Interviewer: The target is urease subunit gamma from Jannaschia sp.: MNLTPREKDKLLISLAAMVARGRLERGCKLNHPEAIALITDYVVEGARDGRAVADLMEAGAHVITADQCMDGIAAMIHDVQVEATFPDGTKLVTVHHPIR

The starting design is a 94-residue minibinder: DKEDENFIFILKLMAKALAKAIEEGSAQDVADAMEVVAEVVKEIQKLPAGMSLKDAKKLAEKLAEKLAAKGSPLLKKIAKKVLKEEKEYVKKNQ

Where do they meet?

Designer: Binder helix 1 runs from target Pro33 across Leu12 to the target's N-terminus. Helix 2 and the following loop cover target Met18, Val19, Arg23 and Arg26. All structures and binding effects here are computed, with none tested experimentally.

Interviewer: Is a binder with isoleucine 8 to valine, alanine 38 to methionine and alanine 49 to valine predicted to bind more strongly?

Designer: Yes, it appears to, and it becomes the current lead. Val8 keeps target Pro33, Met38 reaches target Met18, and Val49 trades a backbone hydrogen bond to target Asn31 for packing against Asn31 and Met70. Added nonpolar contact probably helps, though no swap is isolated.

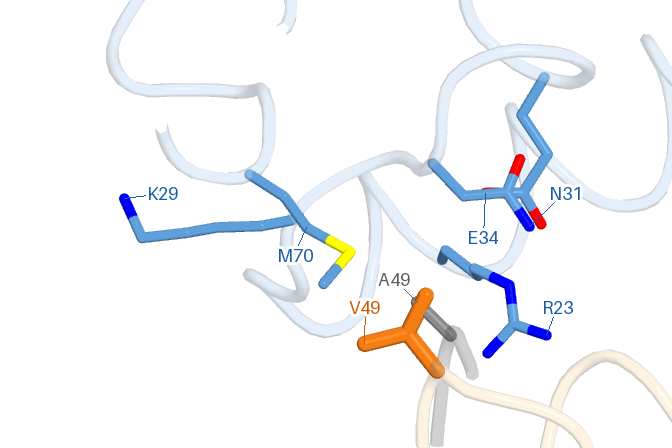
Alanine 49 to valine near target Asn31 and Met70, with the old side chain gray, the new one orange and target residues blue. In every panel, a dashed line is a polar contact in that particular model; the text follows the consensus of the predictions, so the two can differ.

Interviewer: What is the impact of lysine 12 to histidine, alanine 19 to glutamine and glutamine 45 to histidine?

Designer: Predicted binding falls sharply. The original residues touch target Leu12, Lys8 and the stretch from Met18 to Arg26. The variant cannot be placed reliably, so its contacts offer no explanation.

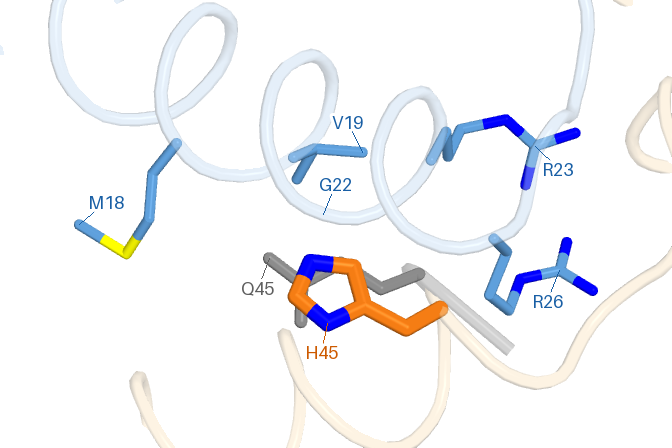
Glutamine 45 to histidine beside target Met18, Gly22 and Arg26.

Interviewer: Do valine 8 to alanine, lysine 46 to glutamate and proline 48 to leucine impair binding?

Designer: Yes, severely, in the prediction. Ala8 loses target Pro33, probably because it is too short, and binder Val49 leaves target Met70. Positions 46 and 48 only graze target arginines before and after.

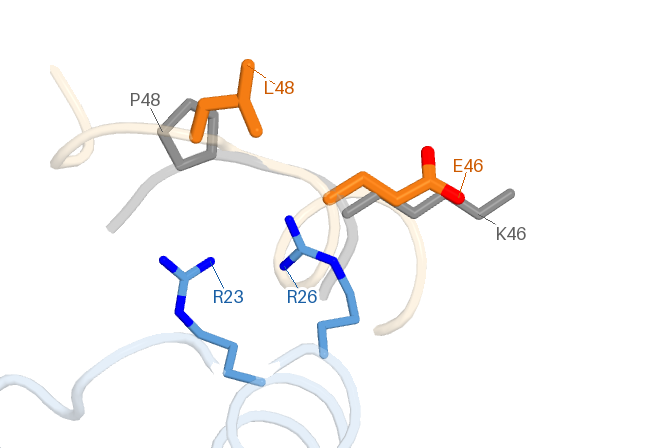
Proline 48 to leucine and lysine 46 to glutamate near target Arg23 and Arg26.

Interviewer: With phenylalanine 7 to methionine, alanine 15 to tyrosine and isoleucine 44 to methionine, does it bind less well than the current lead?

Designer: Yes, less well, as modelled. Met7 loses the ring's contact with target Pro33, while Met44 keeps target Val19. Tyr15 reaches target Lys8 and Leu11, but binder Lys12, Ala19 and Val37 lose contacts, suggesting crowding.

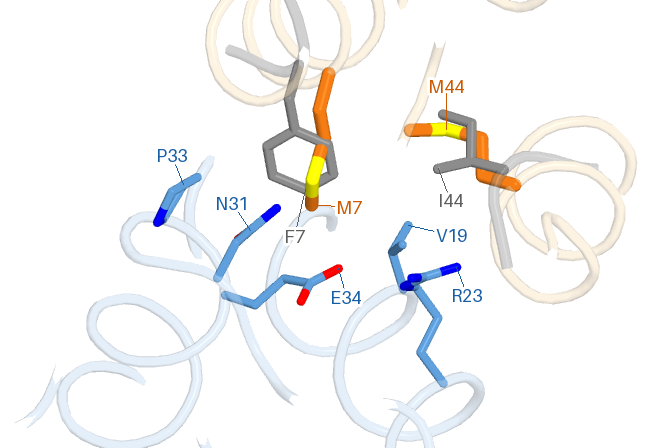
Phenylalanine 7 and isoleucine 44, each to methionine, near target Val19, Pro33 and Glu34.

Interviewer: Should lysine 12 to arginine, methionine 38 to leucine and glutamine 45 to arginine strengthen binding?

Designer: No, predicted binding is weaker. Leu38 still meets target Met18, but Arg12 only brushes target Leu12. Arg45 loses the backbone hydrogen bond to target Arg26, perhaps because like charges repel.

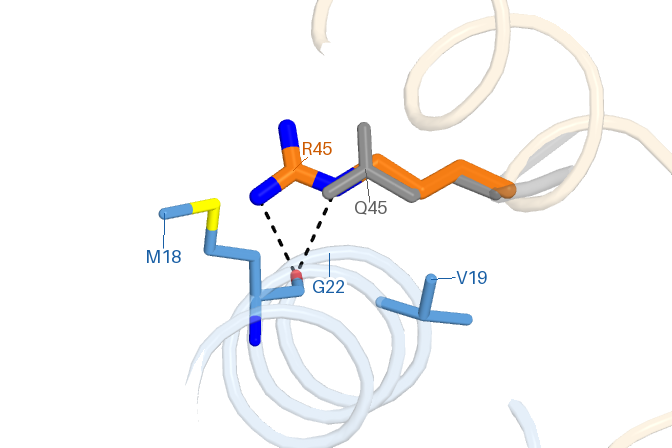
Glutamine 45 to arginine beside target Met18, Val19 and Gly22.

Interviewer: How do valine 8 to phenylalanine, lysine 12 to phenylalanine and glutamine 45 to tyrosine affect binding?

Designer: Computed strength drops steeply. The rings keep the old packing partners, but Tyr45 lacks glutamine's hydrogen bond to the backbone of target Met18. That may contribute, though the contacts hardly explain so large a drop.

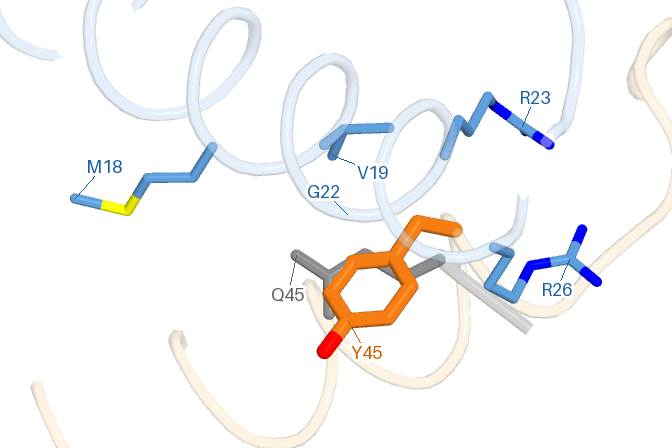
Glutamine 45 to tyrosine near target Met18, Val19 and Arg26.

Interviewer: Is binding impaired by lysine 12 to glutamate, alanine 19 to glycine and glutamate 23 to alanine?

Designer: Yes, it is predicted to suffer. Glu12 keeps target Leu12, but Ala23 gives up a salt bridge to target Lys8 and a hydrogen bond to the backbone of target Leu3. Gly19 also loses that lysine and may loosen helix 1.

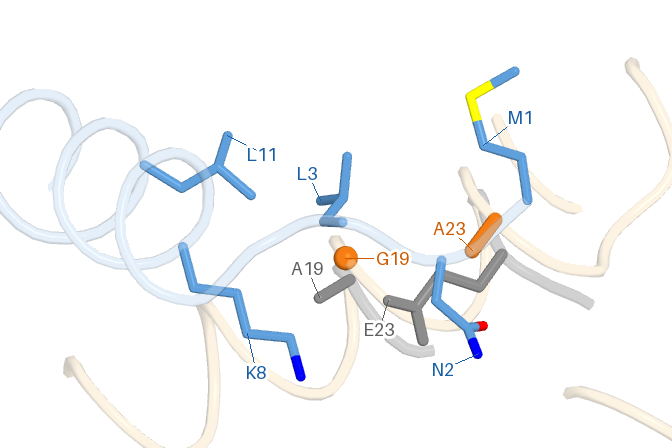
Glutamate 23 to alanine and alanine 19 to glycine near target Leu3 and Lys8.

Interviewer: Does the variant with alanine 15 to isoleucine, glutamate 23 to glutamine and methionine 38 to phenylalanine bind less well?

Designer: Yes, far less well by prediction, with no dependable bound structure. Glutamine removes the charge facing target Lys8, and added bulk might crowd target Leu12 and Met18, but that is conjecture.

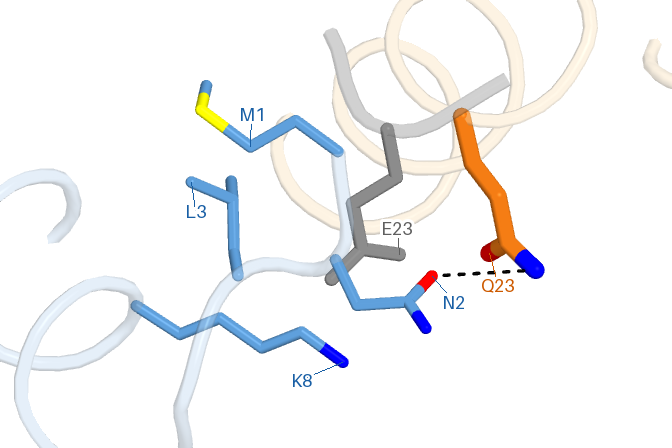
Glutamate 23 to glutamine near target Asn2, Leu3 and Lys8.

Interviewer: Is stronger binding expected from methionine 34 to lysine, leucine 47 to methionine and valine 49 to proline?

Designer: Yes, it is predicted stronger, and all three carry forward. Lys34 makes no lasting contact, Met47 adds a backbone hydrogen bond to target Arg26 alongside Arg23, and Pro49 loses valine's packing against target Asn31 and Met70. Proline may stiffen the loop usefully, but the swaps cannot be separated.

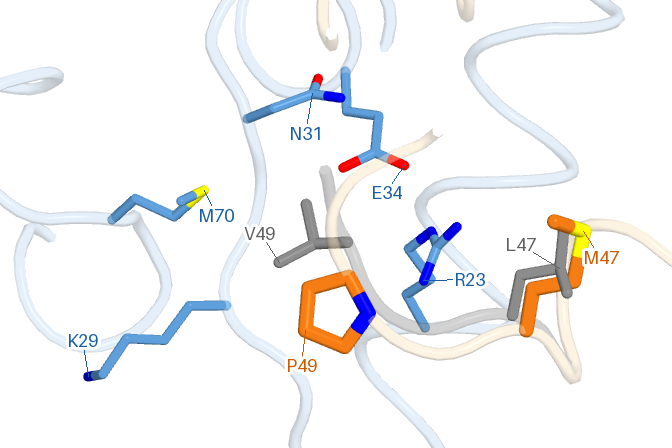
Valine 49 to proline and leucine 47 to methionine near target Arg23, Asn31 and Met70.

Interviewer: What is the effect of leucine 11 to valine, methionine 38 to isoleucine and valine 41 to alanine?

Designer: Modelled binding decreases. Val11 touches more target residues and Ile38 keeps target Met18, but Ala41 nearly loses that methionine. The smaller side chain may leave a gap, and beta-branched valine and isoleucine generally suit helices less well.

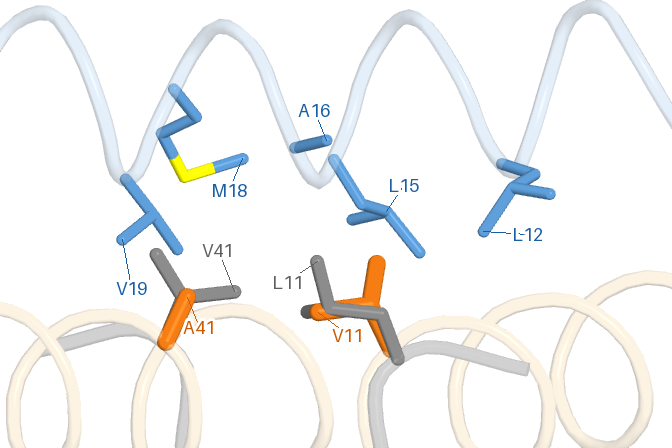
Leucine 11 to valine and valine 41 to alanine near target Leu15, Met18 and Val19.

Interviewer: Do aspartate 4 to asparagine, phenylalanine 7 to isoleucine and lysine 46 to glutamate harm binding?

Designer: Yes, the predicted loss is large. Positions 4 and 46 keep their contacts, but Ile7 loses target Val19 and scarcely reaches Pro33 and Glu34. The broad phenylalanine ring seems better able to span that patch.

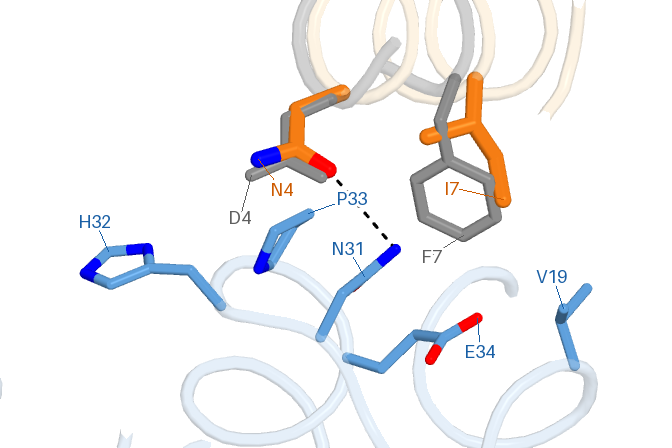
Phenylalanine 7 to isoleucine and aspartate 4 to asparagine near target Val19, Pro33 and Glu34.

Interviewer: With glutamate 23 to valine alone, does it bind less well than the current lead?

Designer: Yes, less well, as computed. Valine still touches target Met1 and Asn2, but its side chain cannot bond to target Leu3 or pair with Lys8. This suggests that packing cannot replace the carboxylate.

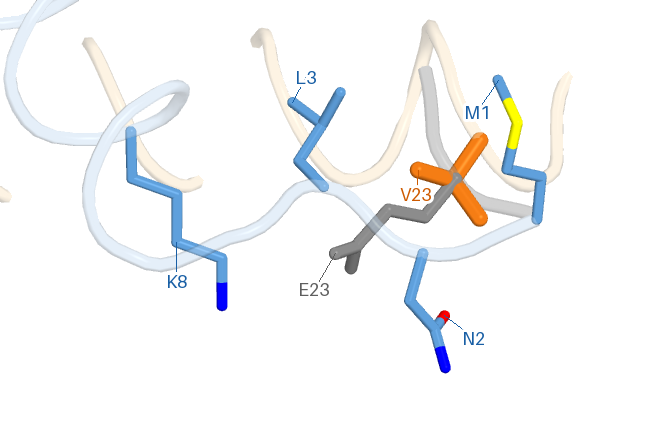
Glutamate 23 to valine near target Met1, Asn2, Leu3 and Lys8.

Interviewer: Are alanine 19 to phenylalanine, glutamate 23 to serine and lysine 46 to arginine predicted to tighten binding?

Designer: No, it looks much weaker in the prediction. Phe19 adds target Leu3 and Leu11, and Arg46 stays peripheral. Short, neutral Ser23 loses glutamate's polar bonds, which the ring apparently cannot offset.

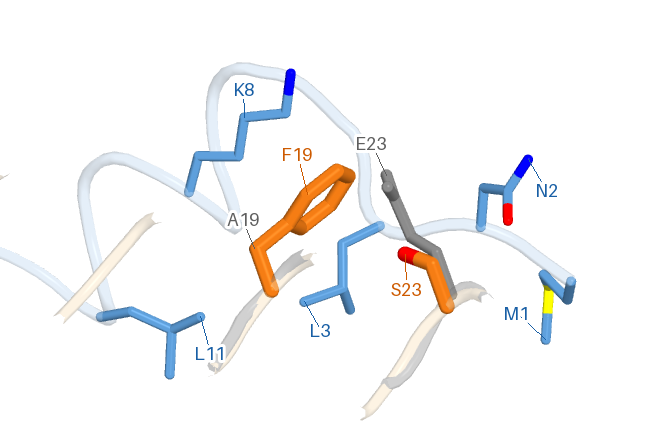
Alanine 19 to phenylalanine and glutamate 23 to serine near target Leu3, Lys8 and Leu11.

Interviewer: What happens with leucine 18 to isoleucine, glutamate 23 to glutamine and isoleucine 44 to threonine?

Designer: Expected binding strength decreases. Ile18 settles against target Leu11, but Thr44 loses a backbone hydrogen bond to target Arg23. Gln23 bonds to target Asn2 instead of Leu3 and Lys8, hinting that glutamate's shape needs its charge.

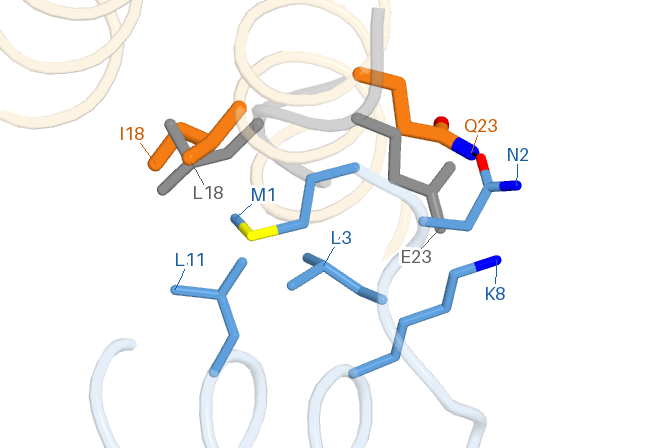
Glutamate 23 to glutamine and leucine 18 to isoleucine near target Asn2, Lys8 and Leu11.

Interviewer: Do aspartate 4 to glutamate, leucine 11 to methionine and glutamate 23 to leucine impair binding?

Designer: Yes, heavily, as modelled. Glu4 keeps target Pro33, and Met11 adds target Leu15 and Val19. Leu23 covers the target's N-terminus without the hydrogen bond or salt bridge, a likely part of the cost.

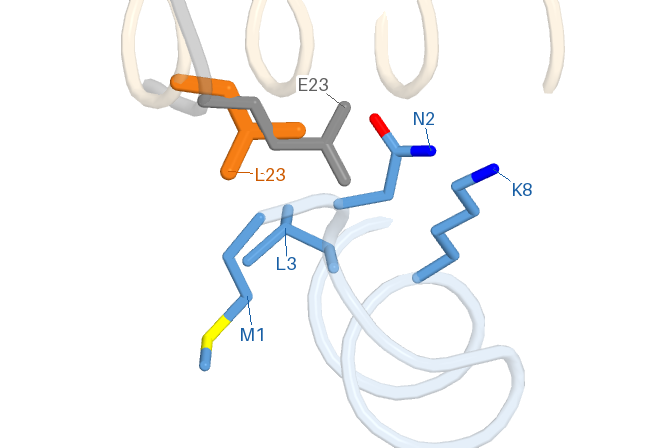
Glutamate 23 to leucine near target Met1, Leu3 and Lys8.

Interviewer: Does it bind less well with aspartate 1 to serine, glutamate 65 to lysine and lysine 77 to arginine?

Designer: No, it is predicted to bind better and becomes the current lead. These positions, at the binder's N-terminus and in helices 3 and 4, have no stable target contact before or after. Contacts don't explain the gain, though overall charge might contribute.

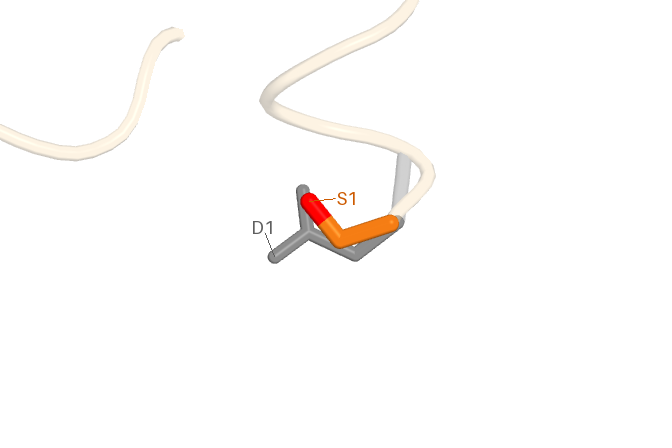
Aspartate 1 to serine, with no target residue close enough to draw.

Interviewer: Should leucine 11 to tryptophan, methionine 38 to lysine and lysine 46 to isoleucine give stronger binding?

Designer: No, computed binding is far weaker, with no trustworthy arrangement of the complex. Tryptophan may be too large where leucine meets target Ala16, and lysine would put a charge beside nonpolar target Met18.

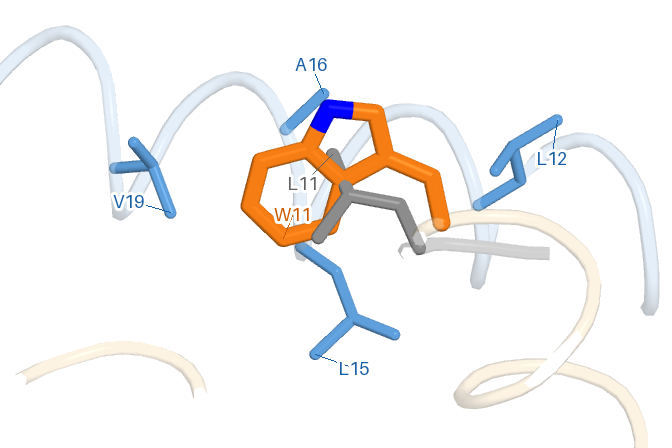
Leucine 11 to tryptophan near target Leu12, Leu15 and Ala16.

Interviewer: What is the impact of glutamate 23 to alanine by itself?

Designer: Predicted binding decreases greatly. Alanine retains only target Asn2, losing Met1, the Leu3 hydrogen bond and the Lys8 salt bridge. The earlier variant containing this swap loses less, so the size of the cost seems to depend on the surrounding sequence.

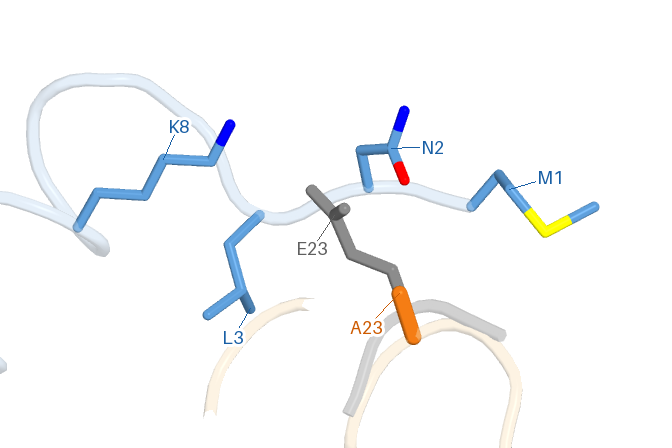
Glutamate 23 to alanine near target Met1, Asn2, Leu3 and Lys8.

Interviewer: Does glycine 50 to alanine impair binding?

Designer: No, it improves predicted binding and is kept. Ala50 only skims target Met70, but neighboring Pro49 now rests against target Arg23 and forms a backbone hydrogen bond to target Asn31. Binder Ile44 and Met47 lose backbone bonds to target Arg23 and Arg26, respectively. Alanine, being less flexible than glycine, may settle the loop into a better fit.

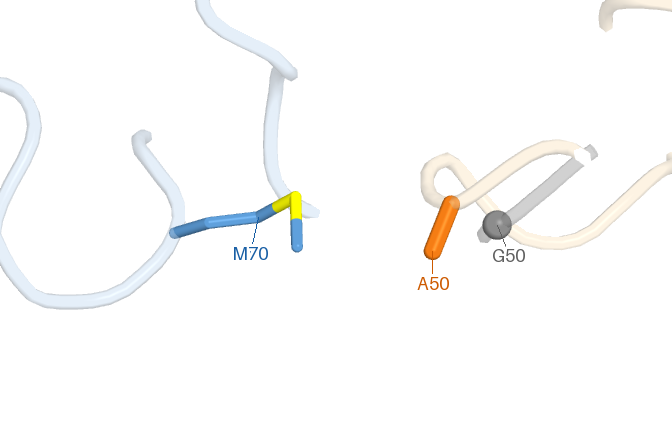
Glycine 50 to alanine near target Met70.

Interviewer: Which design comes out best overall?

Designer: That variant, which is predicted to bind far better than the start: SKEDENFVFILKLMAKALAKAIEEGSAQDVADAKEVVMEVVKEIQKMPPAMSLKDAKKLAEKLAKKLAAKGSPLLKRIAKKVLKEEKEYVKKNQ

It carries Ser1, Val8, Lys34, Met38, Met47, Pro49, Ala50, Lys65 and Arg77, and its interface is modelled with confidence.

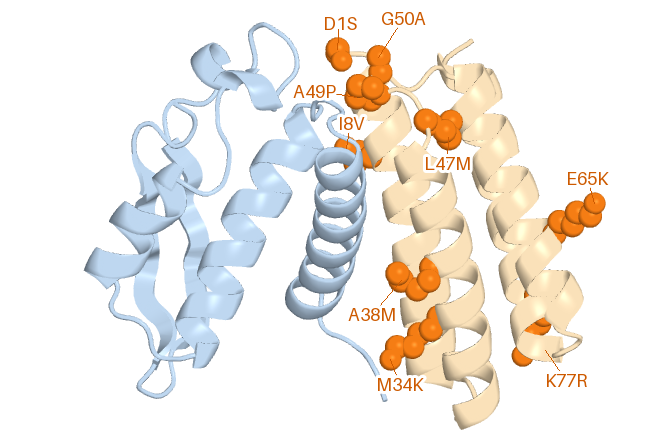
The final complex, with the target pale blue, the binder pale orange and side chains that differ from the start as orange spheres.

Interviewer: What does this target want from a binder?

Designer: The predictions most clearly favor glutamate at binder position 23, linking target Lys8 and the Leu3 backbone, and alanine over glycine at loop position 50. Single swaps support both.

The rest is inferred from combined swaps. On helix 1, the predictions favor Phe7 across target Val19, Pro33 and Glu34, a medium nonpolar residue at 8, leucine at 11, and small alanines at 15 and 19. On helix 2, they favor nonpolar Met38 and Val41 against target Met18, Ile44 against target Val19, and Gln45 hydrogen bonding to target Met18 and Arg26, followed by a loop with Met47 and Pro49.

They argue against removing the charge at 23, shrinking 7, 8 or 41, and putting large rings at 11, 15, 19 or 45. Several variants gain contacts yet lose predicted strength, so added packing seems worthwhile only when the existing anchors survive.